Editing an antibody Fv against Peptidase M15

The antibody covered a loop-rich surface of Peptidase M15 from Actinomycetes, bordered by short stretches of strand and helix. Prolines and other nonpolar residues lay there among charged side chains and exposed backbone. All structures and binding outcomes described here were predicted from models of the complex, not measured.

Target sequence: MAGDQFLNATLEVKRKFIRRKAGEMGLTVTSEYRNDPNSFHGKNRAIDVAGAPAAMARFFRAFEPLAREKKGVRELFYDPVGAWDNFQRIPPVGGHSDHVHIAFDPPPTSS

Starting antibody: VH: QVQLQQPGTDLVKPGASVKLSCKASGYLFRYIAFHWVKQRPGQGLEWIGNILLETGKTNQNEKFKNKATLTVDKSSSTAYMHLSSLTSEDSAVYYCAISQRRGRYWGQGTTLTVSS VL: DIVMTQSQKFMSTSVGDRVSVTCKASQNVLEGLAWYQQKPGQSPKALIYSADFRQSGVPDRFTGSGSGTDFTLTISDVQSEDLTEYFCEQVANNPYTFGGGTKLEIK

The predicted pose of the binder on its target:
Amino acid sequence: MAGDQFLNATLEVKRKFIRRKAGEMGLTVTSEYRNDPNSFHGKNRAIDVAGAPAAMARFFRAFEPLAREKKGVRELFYDPVGAWDNFQRIPPVGGHSDHVHIAFDPPPTSS
Amino acid sequence: QVQLQQPGTDLVKPGASVKLSCKASGYLFRYIAFHWVKQRPGQGLEWIGNILLETGKTNQNEKFKNKATLTVDKSSSTAYMHLSSLTSEDSAVYYCAISQRRGRYWGQGTTLTVSS
Amino acid sequence: DIVMTQSQKFMSTSVGDRVSVTCKASQNVLEGLAWYQQKPGQSPKALIYSADFRQSGVPDRFTGSGSGTDFTLTISDVQSEDLTEYFCEQVANNPYTFGGGTKLEIK
Repeated sequence: MAGDQFLNATLEVKRKFIRRKAGEMGLTVTSEYRNDPNSFHGKNRAIDVAGAPAAMARFFRAFEPLAREKKGVRELFYDPVGAWDNFQRIPPVGGHSDHVHIAFDPPPTSS
Repeated sequence: QVQLQQPGTDLVKPGASVKLSCKASGYLFRYIAFHWVKQRPGQGLEWIGNILLETGKTNQNEKFKNKATLTVDKSSSTAYMHLSSLTSEDSAVYYCAISQRRGRYWGQGTTLTVSS
Repeated sequence: DIVMTQSQKFMSTSVGDRVSVTCKASQNVLEGLAWYQQKPGQSPKALIYSADFRQSGVPDRFTGSGSGTDFTLTISDVQSEDLTEYFCEQVANNPYTFGGGTKLEIK
């Protein structure tokens, strides 16, 4: 899915795409929705995936352009590789050595 | 500008417990993990664990599971490390560190001395 | 535990030189490698994270490189304030572990 296609996709289409990419890489979805209103998981806008470290690294790298180029990935964390928040590369946040966290935006509103 | 405040020294007797603190101030990134690191002369640096301020979730070195308990007070942006059953092997400088949007920052450390 | 080895405990250099500090991991840590500077009596100061990403405010004479098991901190145009100790840390696997340190000294 090209970057603009992901950016403009609905949240459900983004979730389906992320789940599919995870499955193609042999990763398991370990978290999506949580009853935690203060997190993106509580807003159903985040997915955690886990599996082999090489597969988690590939997953991170596959989504990294979308975080860097402001194409709908709000957060991307995997301590062994890196971290992105609000489209900026940041230090690894901690607590993300055994999974990759990805949070995503709804499609932009027209203005 | 982010600052981490730790007490400079603490002197305790063997067998006692101590609660070390680390207060973060300044502009704080929402996803703060407080890391705790032990440094003894000649022993290098040892990572004890970290705790997420937002959730209280911990990720801890198994070596310290029966020695250190990590907690946070979200309202004051303060991390705590409780060290139990103190011995002379626990005498060290204990640092806290956080990751922020623009970098990782370390406190000045607390020198803990365990002596009778 | 992943062992982080800095094979040279001491390195001699001169102001203006280029020096490379190495760090080797006992297992693949991907890019989960940070570099710290520590002056005597002071807390560590972060230089590099994710193997090659320089922290804001760190002079660009500090460069990190490597991936997997072999990592290098390169200091170009060494300054007198750089003659101190450097540690690596891996954050790929619990427990996070540090190298033993490398002290840069005046030649």

Residues are numbered sequentially along each chain, not by an antibody convention. Each mutant was built on the best design so far, called the template, and compared with it.

The first mutant carried light-chain Gly32→Arg/Ser50→Gly. Gly32 shared a backbone hydrogen bond with target Pro80, while Ser50 grazed target Val81, Gly82, Arg89 and Pro92. It ranked far worse, and the starting design remained the template. No reliable binding pose emerged. A bulky arginine may not fit where backbones meet so closely, though the serine edit could also have contributed.

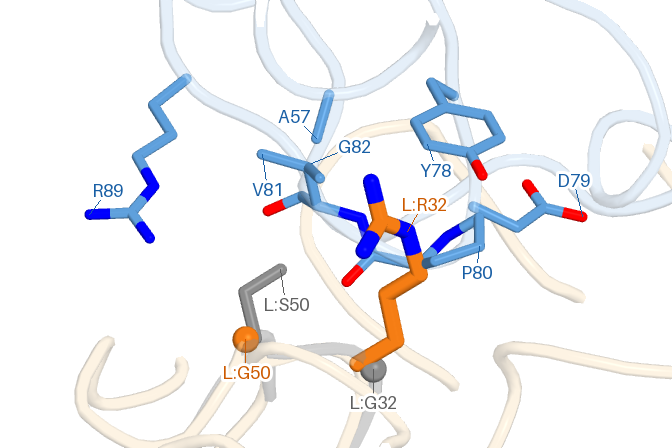
Light-chain Gly32→Arg/Ser50→Gly laid onto the template's pose near target Pro80, Val81 and Arg89, with old side chains gray, new ones orange and target residues blue. Dashes in these pictures mark polar contacts in a single prediction; the discussion ignores those that don't recur across predictions.

Heavy-chain Phe29→Tyr/Tyr31→His changed two aromatics in CDR-H1. Phe29 rested against target Asp85, Ile90 and Val93; Tyr31 hydrogen-bonded to target Glu75 and lay against it, Phe77 and Val93. The pair ranked worse and was dropped. His31 preserved the tyrosine's contacts, but Tyr29 left Val93 and hydrogen-bonded to Asp85, which lost its salt bridge to heavy-chain Arg101. The added hydroxyl may have competed for that carboxylate. Target Arg89 also traded its salt bridge with light-chain Asp52 for a hydrogen bond with light-chain Ser50.

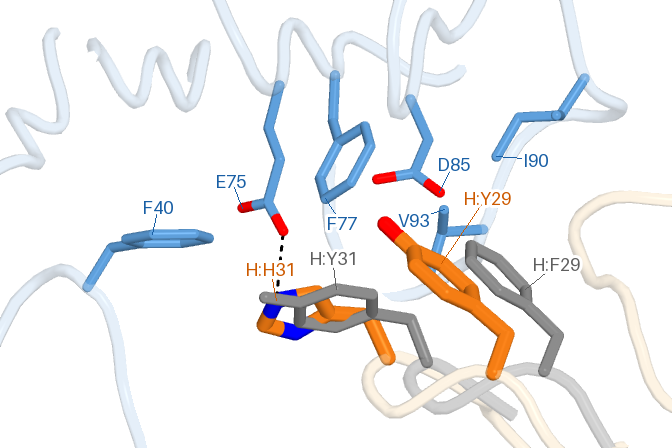
Heavy-chain Phe29→Tyr/Tyr31→His with target Glu75, Phe77, Asp85, Ile90 and Val93.

Heavy-chain Ile32→Ser replaced a residue with no persistent target contact. This mutant ranked better and became the template. Ser32 made no lasting contact either. Elsewhere, light-chain Phe53 reached target Ile90, and heavy-chain Ser99 lost its hydrogen bond to the backbone of target Pro92. The smaller residue may have let the loops settle differently, but the contacts offered no clear explanation.

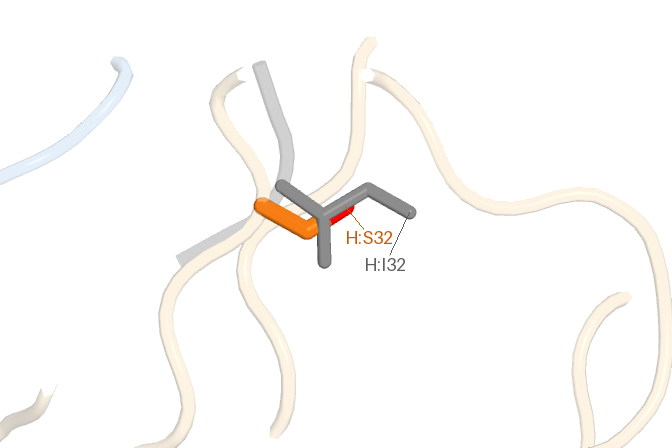
Heavy-chain Ile32→Ser, with no target residue near enough to be drawn.

In light-chain Ser50→Tyr/Phe53→Leu, the serine had only skimmed the target, whereas the phenylalanine lay across target Arg89, Ile90 and Pro91. The result ranked far worse, so neither edit was kept. Tyr50 pressed against target Asp79 through Ala83, plus Pro91 and Pro92, and hydrogen-bonded to the backbone of Gly82 and Ala83. Leu53 retained only Arg89, and light-chain Leu30 lost target Tyr78. Added contacts need not mean a better fit: the tyrosine possibly crowded the loop while the leucine covered less of it.

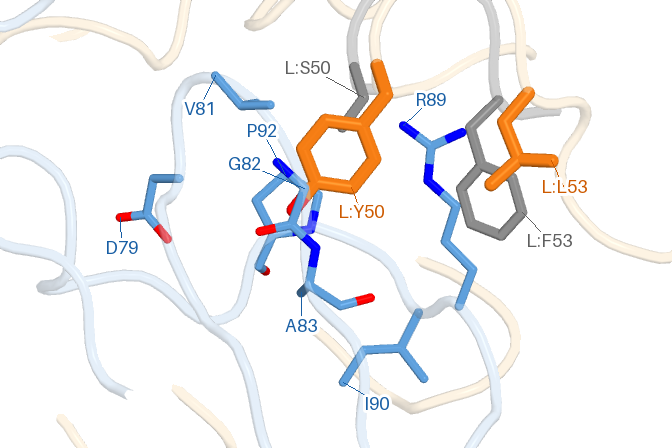
Light-chain Ser50→Tyr/Phe53→Leu with target Asp79, Val81, Gly82, Ala83, Arg89 and Ile90.

Heavy-chain Tyr31→His returned, now with light-chain Asp52→Thr. Tyr31 had contacted target Glu75, Phe77 and Val93, and Asp52 had formed a salt bridge with target Arg89. The combination ranked better, and both edits entered the template. His31 again kept the packing and the hydrogen bond to Glu75, as suits a compact ring that can donate one. Thr52 had no stable contact, and light-chain Leu30 and Phe53 lost target Tyr78 and Ile90, respectively. These losses did not explain the gain, but the result suggested that the salt bridge was dispensable and that Tyr29 had been the earlier liability.

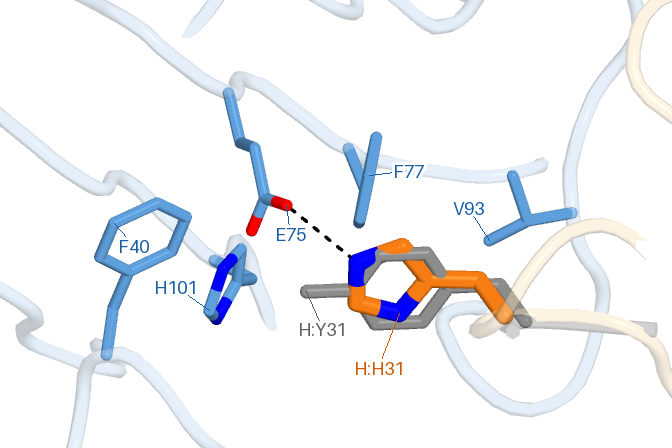
Heavy-chain Tyr31→His with target Phe40, Glu75, Phe77, Val93 and His101.

Another mutant combined heavy-chain Asn50→Asp with light-chain Tyr49→Phe. Asn50 brushed target Gly94 and Gly95, and the framework residue Tyr49 covered target Ile90, Pro91 and Pro92. Because it ranked worse, the template stood. Phe49 preserved that packing, Asp50 made no consistent contact, and light-chain Ser50 gained a hydrogen bond to target Arg89. An unpartnered charge or the missing hydroxyl might have been costly; the contacts did not settle which.

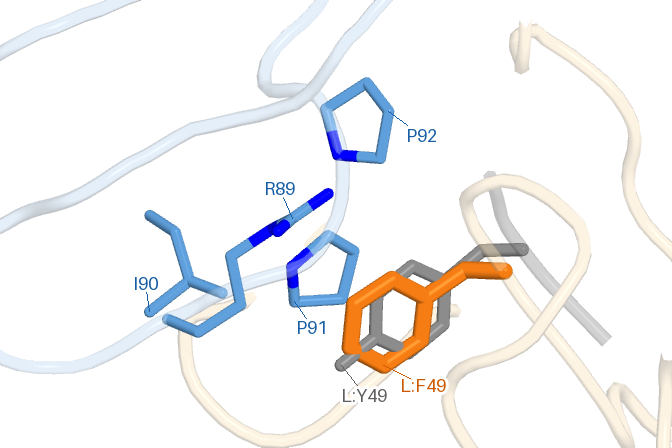
Light-chain Tyr49→Phe with target Arg89, Ile90, Pro91 and Pro92.

Heavy-chain Arg101→Asp came with light-chain Phe53→Ile. Arg101 formed a salt bridge with target Asp85, hydrogen-bonded to its backbone and to target Gln88, and leaned on target Ile90. Phe53 rested on target Arg89. This mutant ranked worse and was set aside. Asp101 held only Ile90, Ile53 stayed on Arg89, and heavy-chain Phe29 and His31 both lost target Val93. A short acid was probably a poor partner for Asp85, which carries the same charge.

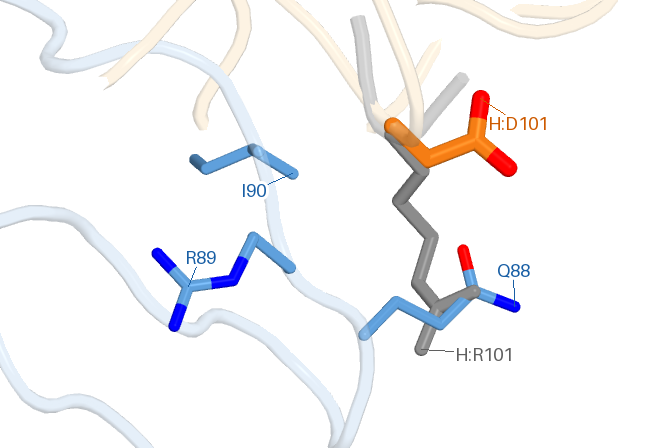
Heavy-chain Arg101→Asp, with the old binder laid onto the new pose, near target Gln88, Arg89 and Ile90.

Heavy-chain Arg101→Gln with light-chain Phe53→Leu revisited those positions, the partners of target Asp85, Gln88 and Ile90 and of target Arg89, respectively. It too ranked worse and was discarded. Gln101 hydrogen-bonded to Asp85 and touched Ile90, but lacked the salt bridge and the bonds to Gln88 and the backbone. Leu53 remained against Arg89. A neutral amide seemed an incomplete substitute for arginine, although the lost aromatic ring could have shared the cost.

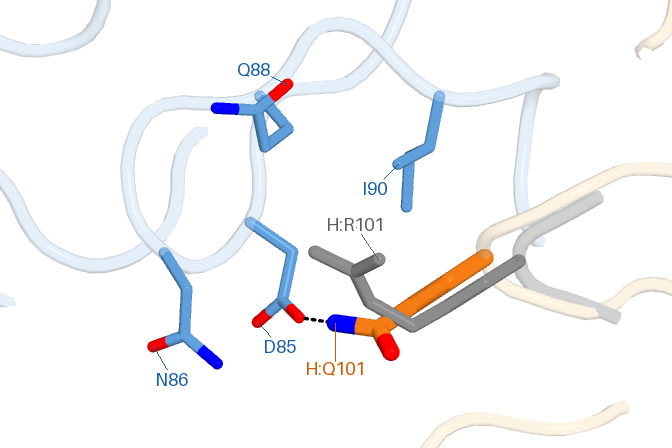
Heavy-chain Arg101→Gln with target Asp85, Asn86, Gln88 and Ile90.

Heavy-chain Gly103→His was paired with light-chain Phe53→Gln. The glycine sat at the edge of target Pro91, and the phenylalanine against target Arg89. Together they ranked far worse, leaving the template unchanged. The new residues kept those contacts, but heavy-chain Arg101 lost target Ile90 and its hydrogen bonds to target Gln88 and the Asp85 backbone. Heavy-chain Arg102 bonded to Gln88 instead. Glycine permits backbone angles that other residues resist, so replacing it may have reshaped CDR-H3.

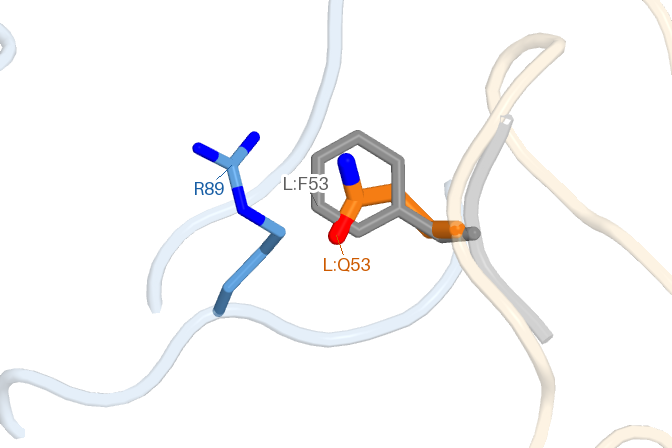
Light-chain Phe53→Gln beside target Arg89.

Light-chain Val91→Ile/Tyr96→Arg altered CDR-L3, where Val91 lightly touched target Asp79, Pro80 and Ser97, and Tyr96 hydrogen-bonded to Asp79. The mutant ranked better, and both edits were carried forward. Ile91 fitted against target Asp79 and Pro92, while Arg96 only grazed Asp79 and target Gly94. The extra carbon of isoleucine plausibly filled a gap. Arginine may have added attraction to Asp79, though no salt bridge appeared, and neither edit was tested alone.

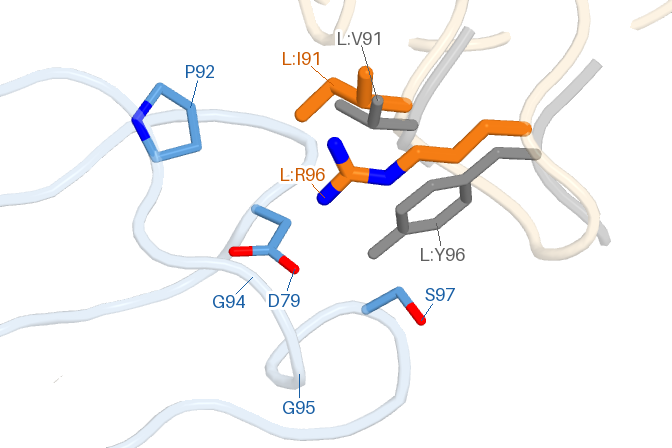
Light-chain Val91→Ile/Tyr96→Arg with target Asp79, Pro92, Gly94, Gly95 and Ser97.

Heavy-chain Gln100→Gly removed a side chain from a residue in glancing contact with target Pro91. It ranked about the same and was not adopted. Gly100 still skimmed Pro91, and heavy-chain Arg30 lost its hydrogen bond to the backbone of target Asn38. Neither that bond nor the glutamine side chain appeared to contribute much.

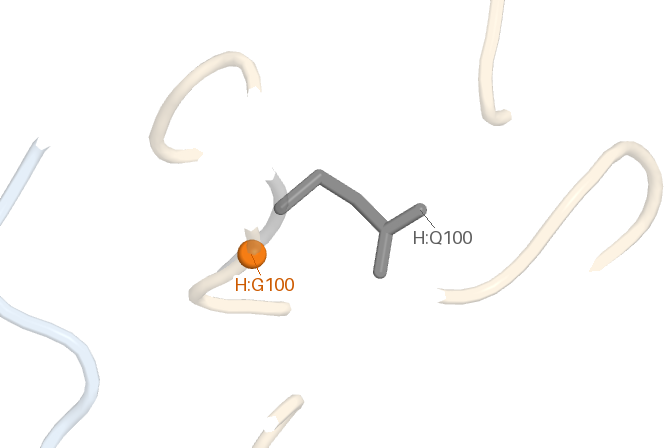
Heavy-chain Gln100→Gly, with no target residue within drawing range.

The same heavy-chain Gln100→Gly, on the fringe of target Pro91, was then joined by light-chain Phe53→Asn, at the ring lying on target Arg89. This version ranked worse and was not retained. Gly100 still brushed Pro91, but Asn53 scarcely reached Arg89. Since the glycine edit alone had been neutral, the asparagine was the likely cause. A small amide lacks the broad aromatic face that can lie along an arginine side chain.

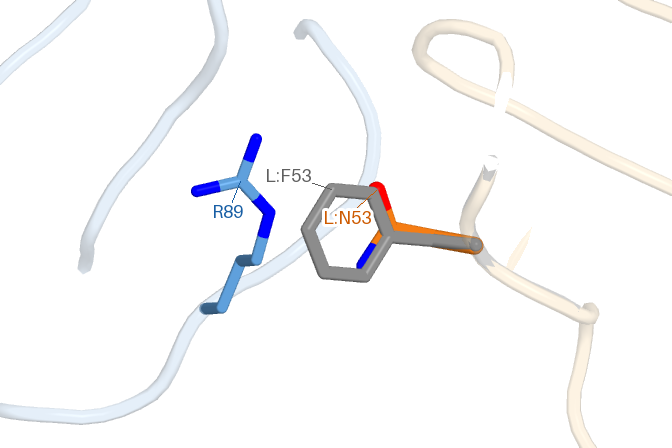
Light-chain Phe53→Asn next to target Arg89.

Heavy-chain Arg102→Thr accompanied light-chain Gln55→Asn. Arg102 just met target Pro91, and Gln55 had no regular contact. The ranking was essentially unchanged, as was the template. Both new residues grazed Pro91, light-chain Tyr49 gained target Arg89, and heavy-chain Arg30 again lost its bond to target Asn38. These peripheral positions seemed tolerant of smaller polar residues.

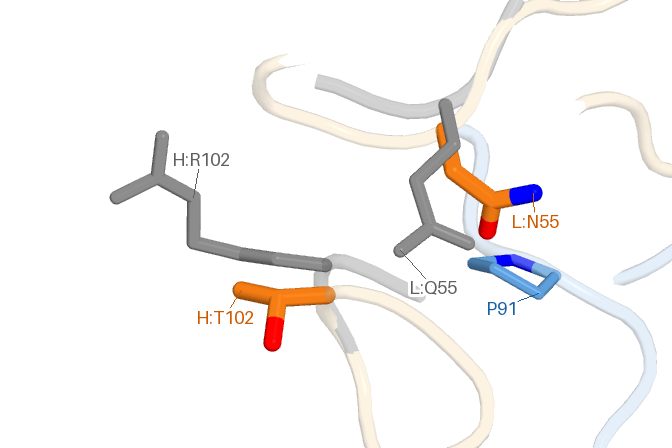
Heavy-chain Arg102→Thr and light-chain Gln55→Asn near target Pro91.

Heavy-chain Phe29→Ser/His31→Ser replaced the rings that contacted target Asp85, Ile90 and Val93 on one side and target Glu75, Phe77 and Val93 on the other. It ranked far worse and went no further. Ser29 managed only a hydrogen bond to Asp85, and Ser31 touched only Phe77. Heavy-chain Arg30 lost a salt bridge to Glu75, and heavy-chain Arg101 lost its hydrogen bonds to target Gln88 and the Asp85 backbone. The serines were probably too small to cover the nonpolar patch or support their neighbors.

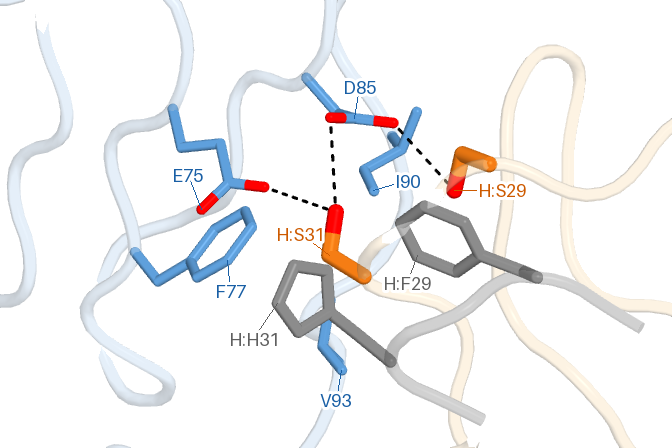
Heavy-chain Phe29→Ser/His31→Ser with target Glu75, Phe77, Asp85, Ile90 and Val93.

Heavy-chain Gly103→Asn with light-chain Phe53→Asn changed residues that had skirted target Pro91 and covered target Arg89, respectively. The mutant ranked worse, so the template stayed. Asn103 remained marginal, and Asn53 made only faint contact with Arg89. Light-chain Tyr49 picked up Arg89, while heavy-chain Arg30 released target Asn38. Losing the phenylalanine could have accounted for the decline, leaving the effect of Asn103 uncertain.

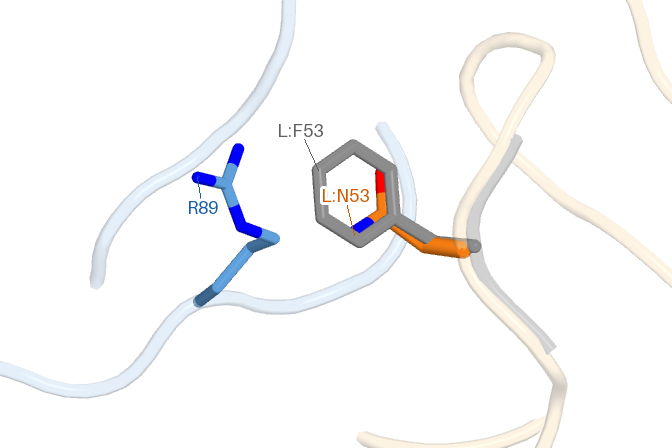
Light-chain Phe53→Asn alongside target Arg89.

Heavy-chain Phe29→Leu was tried with light-chain Ile91→Lys. Phe29 had nestled against target Asp85, Ile90 and Val93, and Ile91 against target Asp79 and Pro92. This pairing ranked far worse and was abandoned. Leu29 hardly reached its partners, and Lys91 exchanged the packing for a backbone hydrogen bond to target Ser97. Heavy-chain His31 lost Val93, and heavy-chain Arg101 lost its bond to the Asp85 backbone. New contacts elsewhere, including heavy-chain Ala33 on target Gly94, apparently could not offset looser packing at both edited sites.

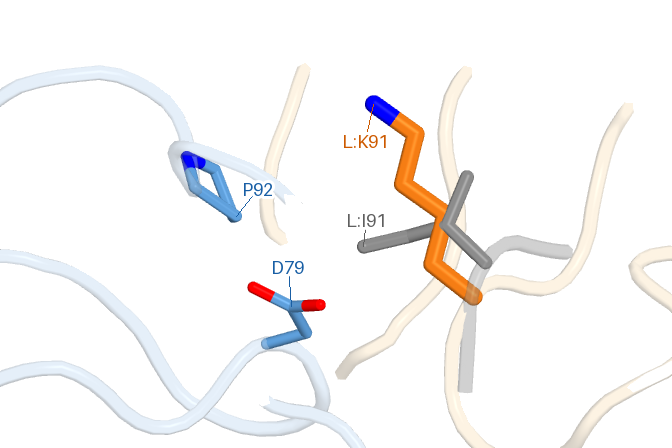
Light-chain Ile91→Lys with target Asp79 and Pro92.

Heavy-chain Arg101→Lys and light-chain Leu30→Val each preserved the residue's chemical class. Arg101 had engaged target Asp85, Gln88 and Ile90, and Leu30 had rested on target Pro80. The mutant ranked far worse, and both edits were dropped. Val30 still met Pro80. Lys101 kept the salt bridge and Ile90 contact but lost the hydrogen bonds to Gln88 and the Asp85 backbone. Charge alone seemed insufficient, since arginine's flat guanidinium group can reach several acceptors at once, though the shorter valine may also have mattered.

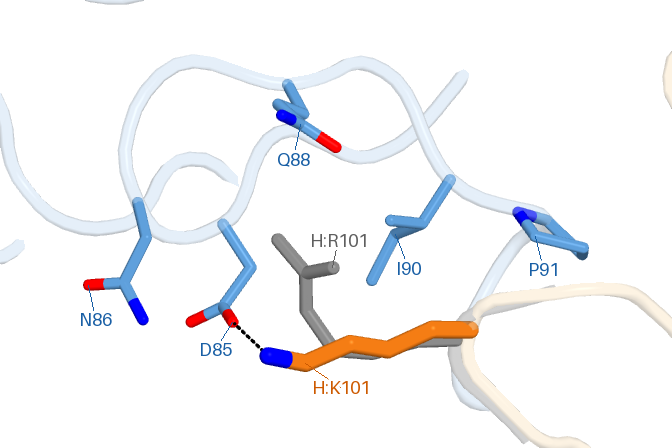
Heavy-chain Arg101→Lys with target Asp85, Asn86, Gln88, Ile90 and Pro91.

In light-chain Glu31→Lys/Tyr49→Leu, Glu31 had formed a salt bridge with target Arg61 and a backbone hydrogen bond with target Pro80, while Tyr49 had spanned target Ile90, Pro91 and Pro92. It ranked worse and did not replace the template. Lys31 kept only the backbone bond, and Leu49 only Pro91. Like charges near Arg61 and reduced coverage of the prolines probably outweighed gains elsewhere, which included a salt bridge between heavy-chain Lys57 and target Asp98.

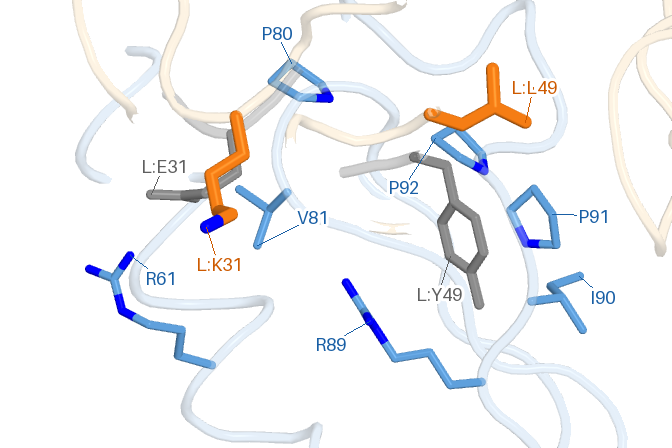
Light-chain Glu31→Lys/Tyr49→Leu with target Arg61, Pro80, Ile90, Pro91 and Pro92.

The best design overall carried heavy-chain Tyr31→His/Ile32→Ser and light-chain Asp52→Thr/Val91→Ile/Tyr96→Arg. It ranked far better than the start in predicted binding, and its interface was modeled with confidence.

Final sequence: VH: QVQLQQPGTDLVKPGASVKLSCKASGYLFRHSAFHWVKQRPGQGLEWIGNILLETGKTNQNEKFKNKATLTVDKSSSTAYMHLSSLTSEDSAVYYCAISQRRGRYWGQGTTLTVSS VL: DIVMTQSQKFMSTSVGDRVSVTCKASQNVLEGLAWYQQKPGQSPKALIYSATFRQSGVPDRFTGSGSGTDFTLTISDVQSEDLTEYFCEQIANNPRTFGGGTKLEIK

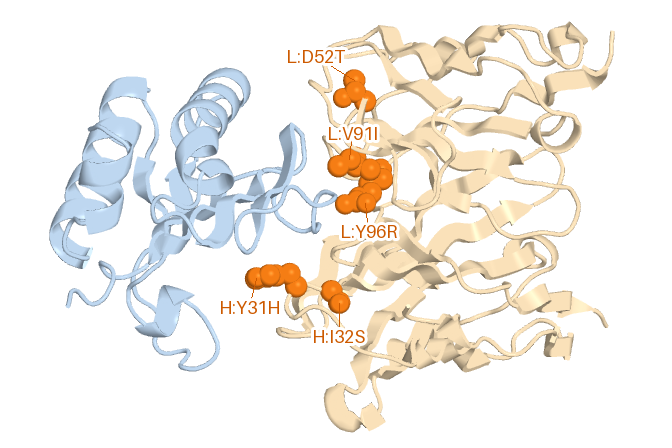
The whole final complex, with the target pale blue, the binder pale orange and side chains that differ from the start as orange spheres.

Although most edits were tested in pairs, the predictions favored a consistent pattern. On the heavy chain, they preferred phenylalanine at 29 against target Ile90 and Val93, a hydrogen-bonding ring at 31 against target Glu75 and Phe77, and arginine at 101 for target Asp85 and Gln88. Serine at 32 improved the ranking without direct contact, while 100 and 102 appeared tolerant.

On the light chain, they favored Leu30, Gly32 and Ala92 around target Pro80, an acid at 31 for target Arg61, tyrosine at 49 over target Ile90 to Pro92, phenylalanine at 53 on target Arg89, and isoleucine at 91 against target Asp79 and Pro92, accompanied by arginine at 96. They argued against shrinking the interface rings to non-aromatic residues, reversing the charges facing target Asp85 or Arg61, and adding bulk at light-chain 32 and 50 or, less certainly, heavy-chain 103.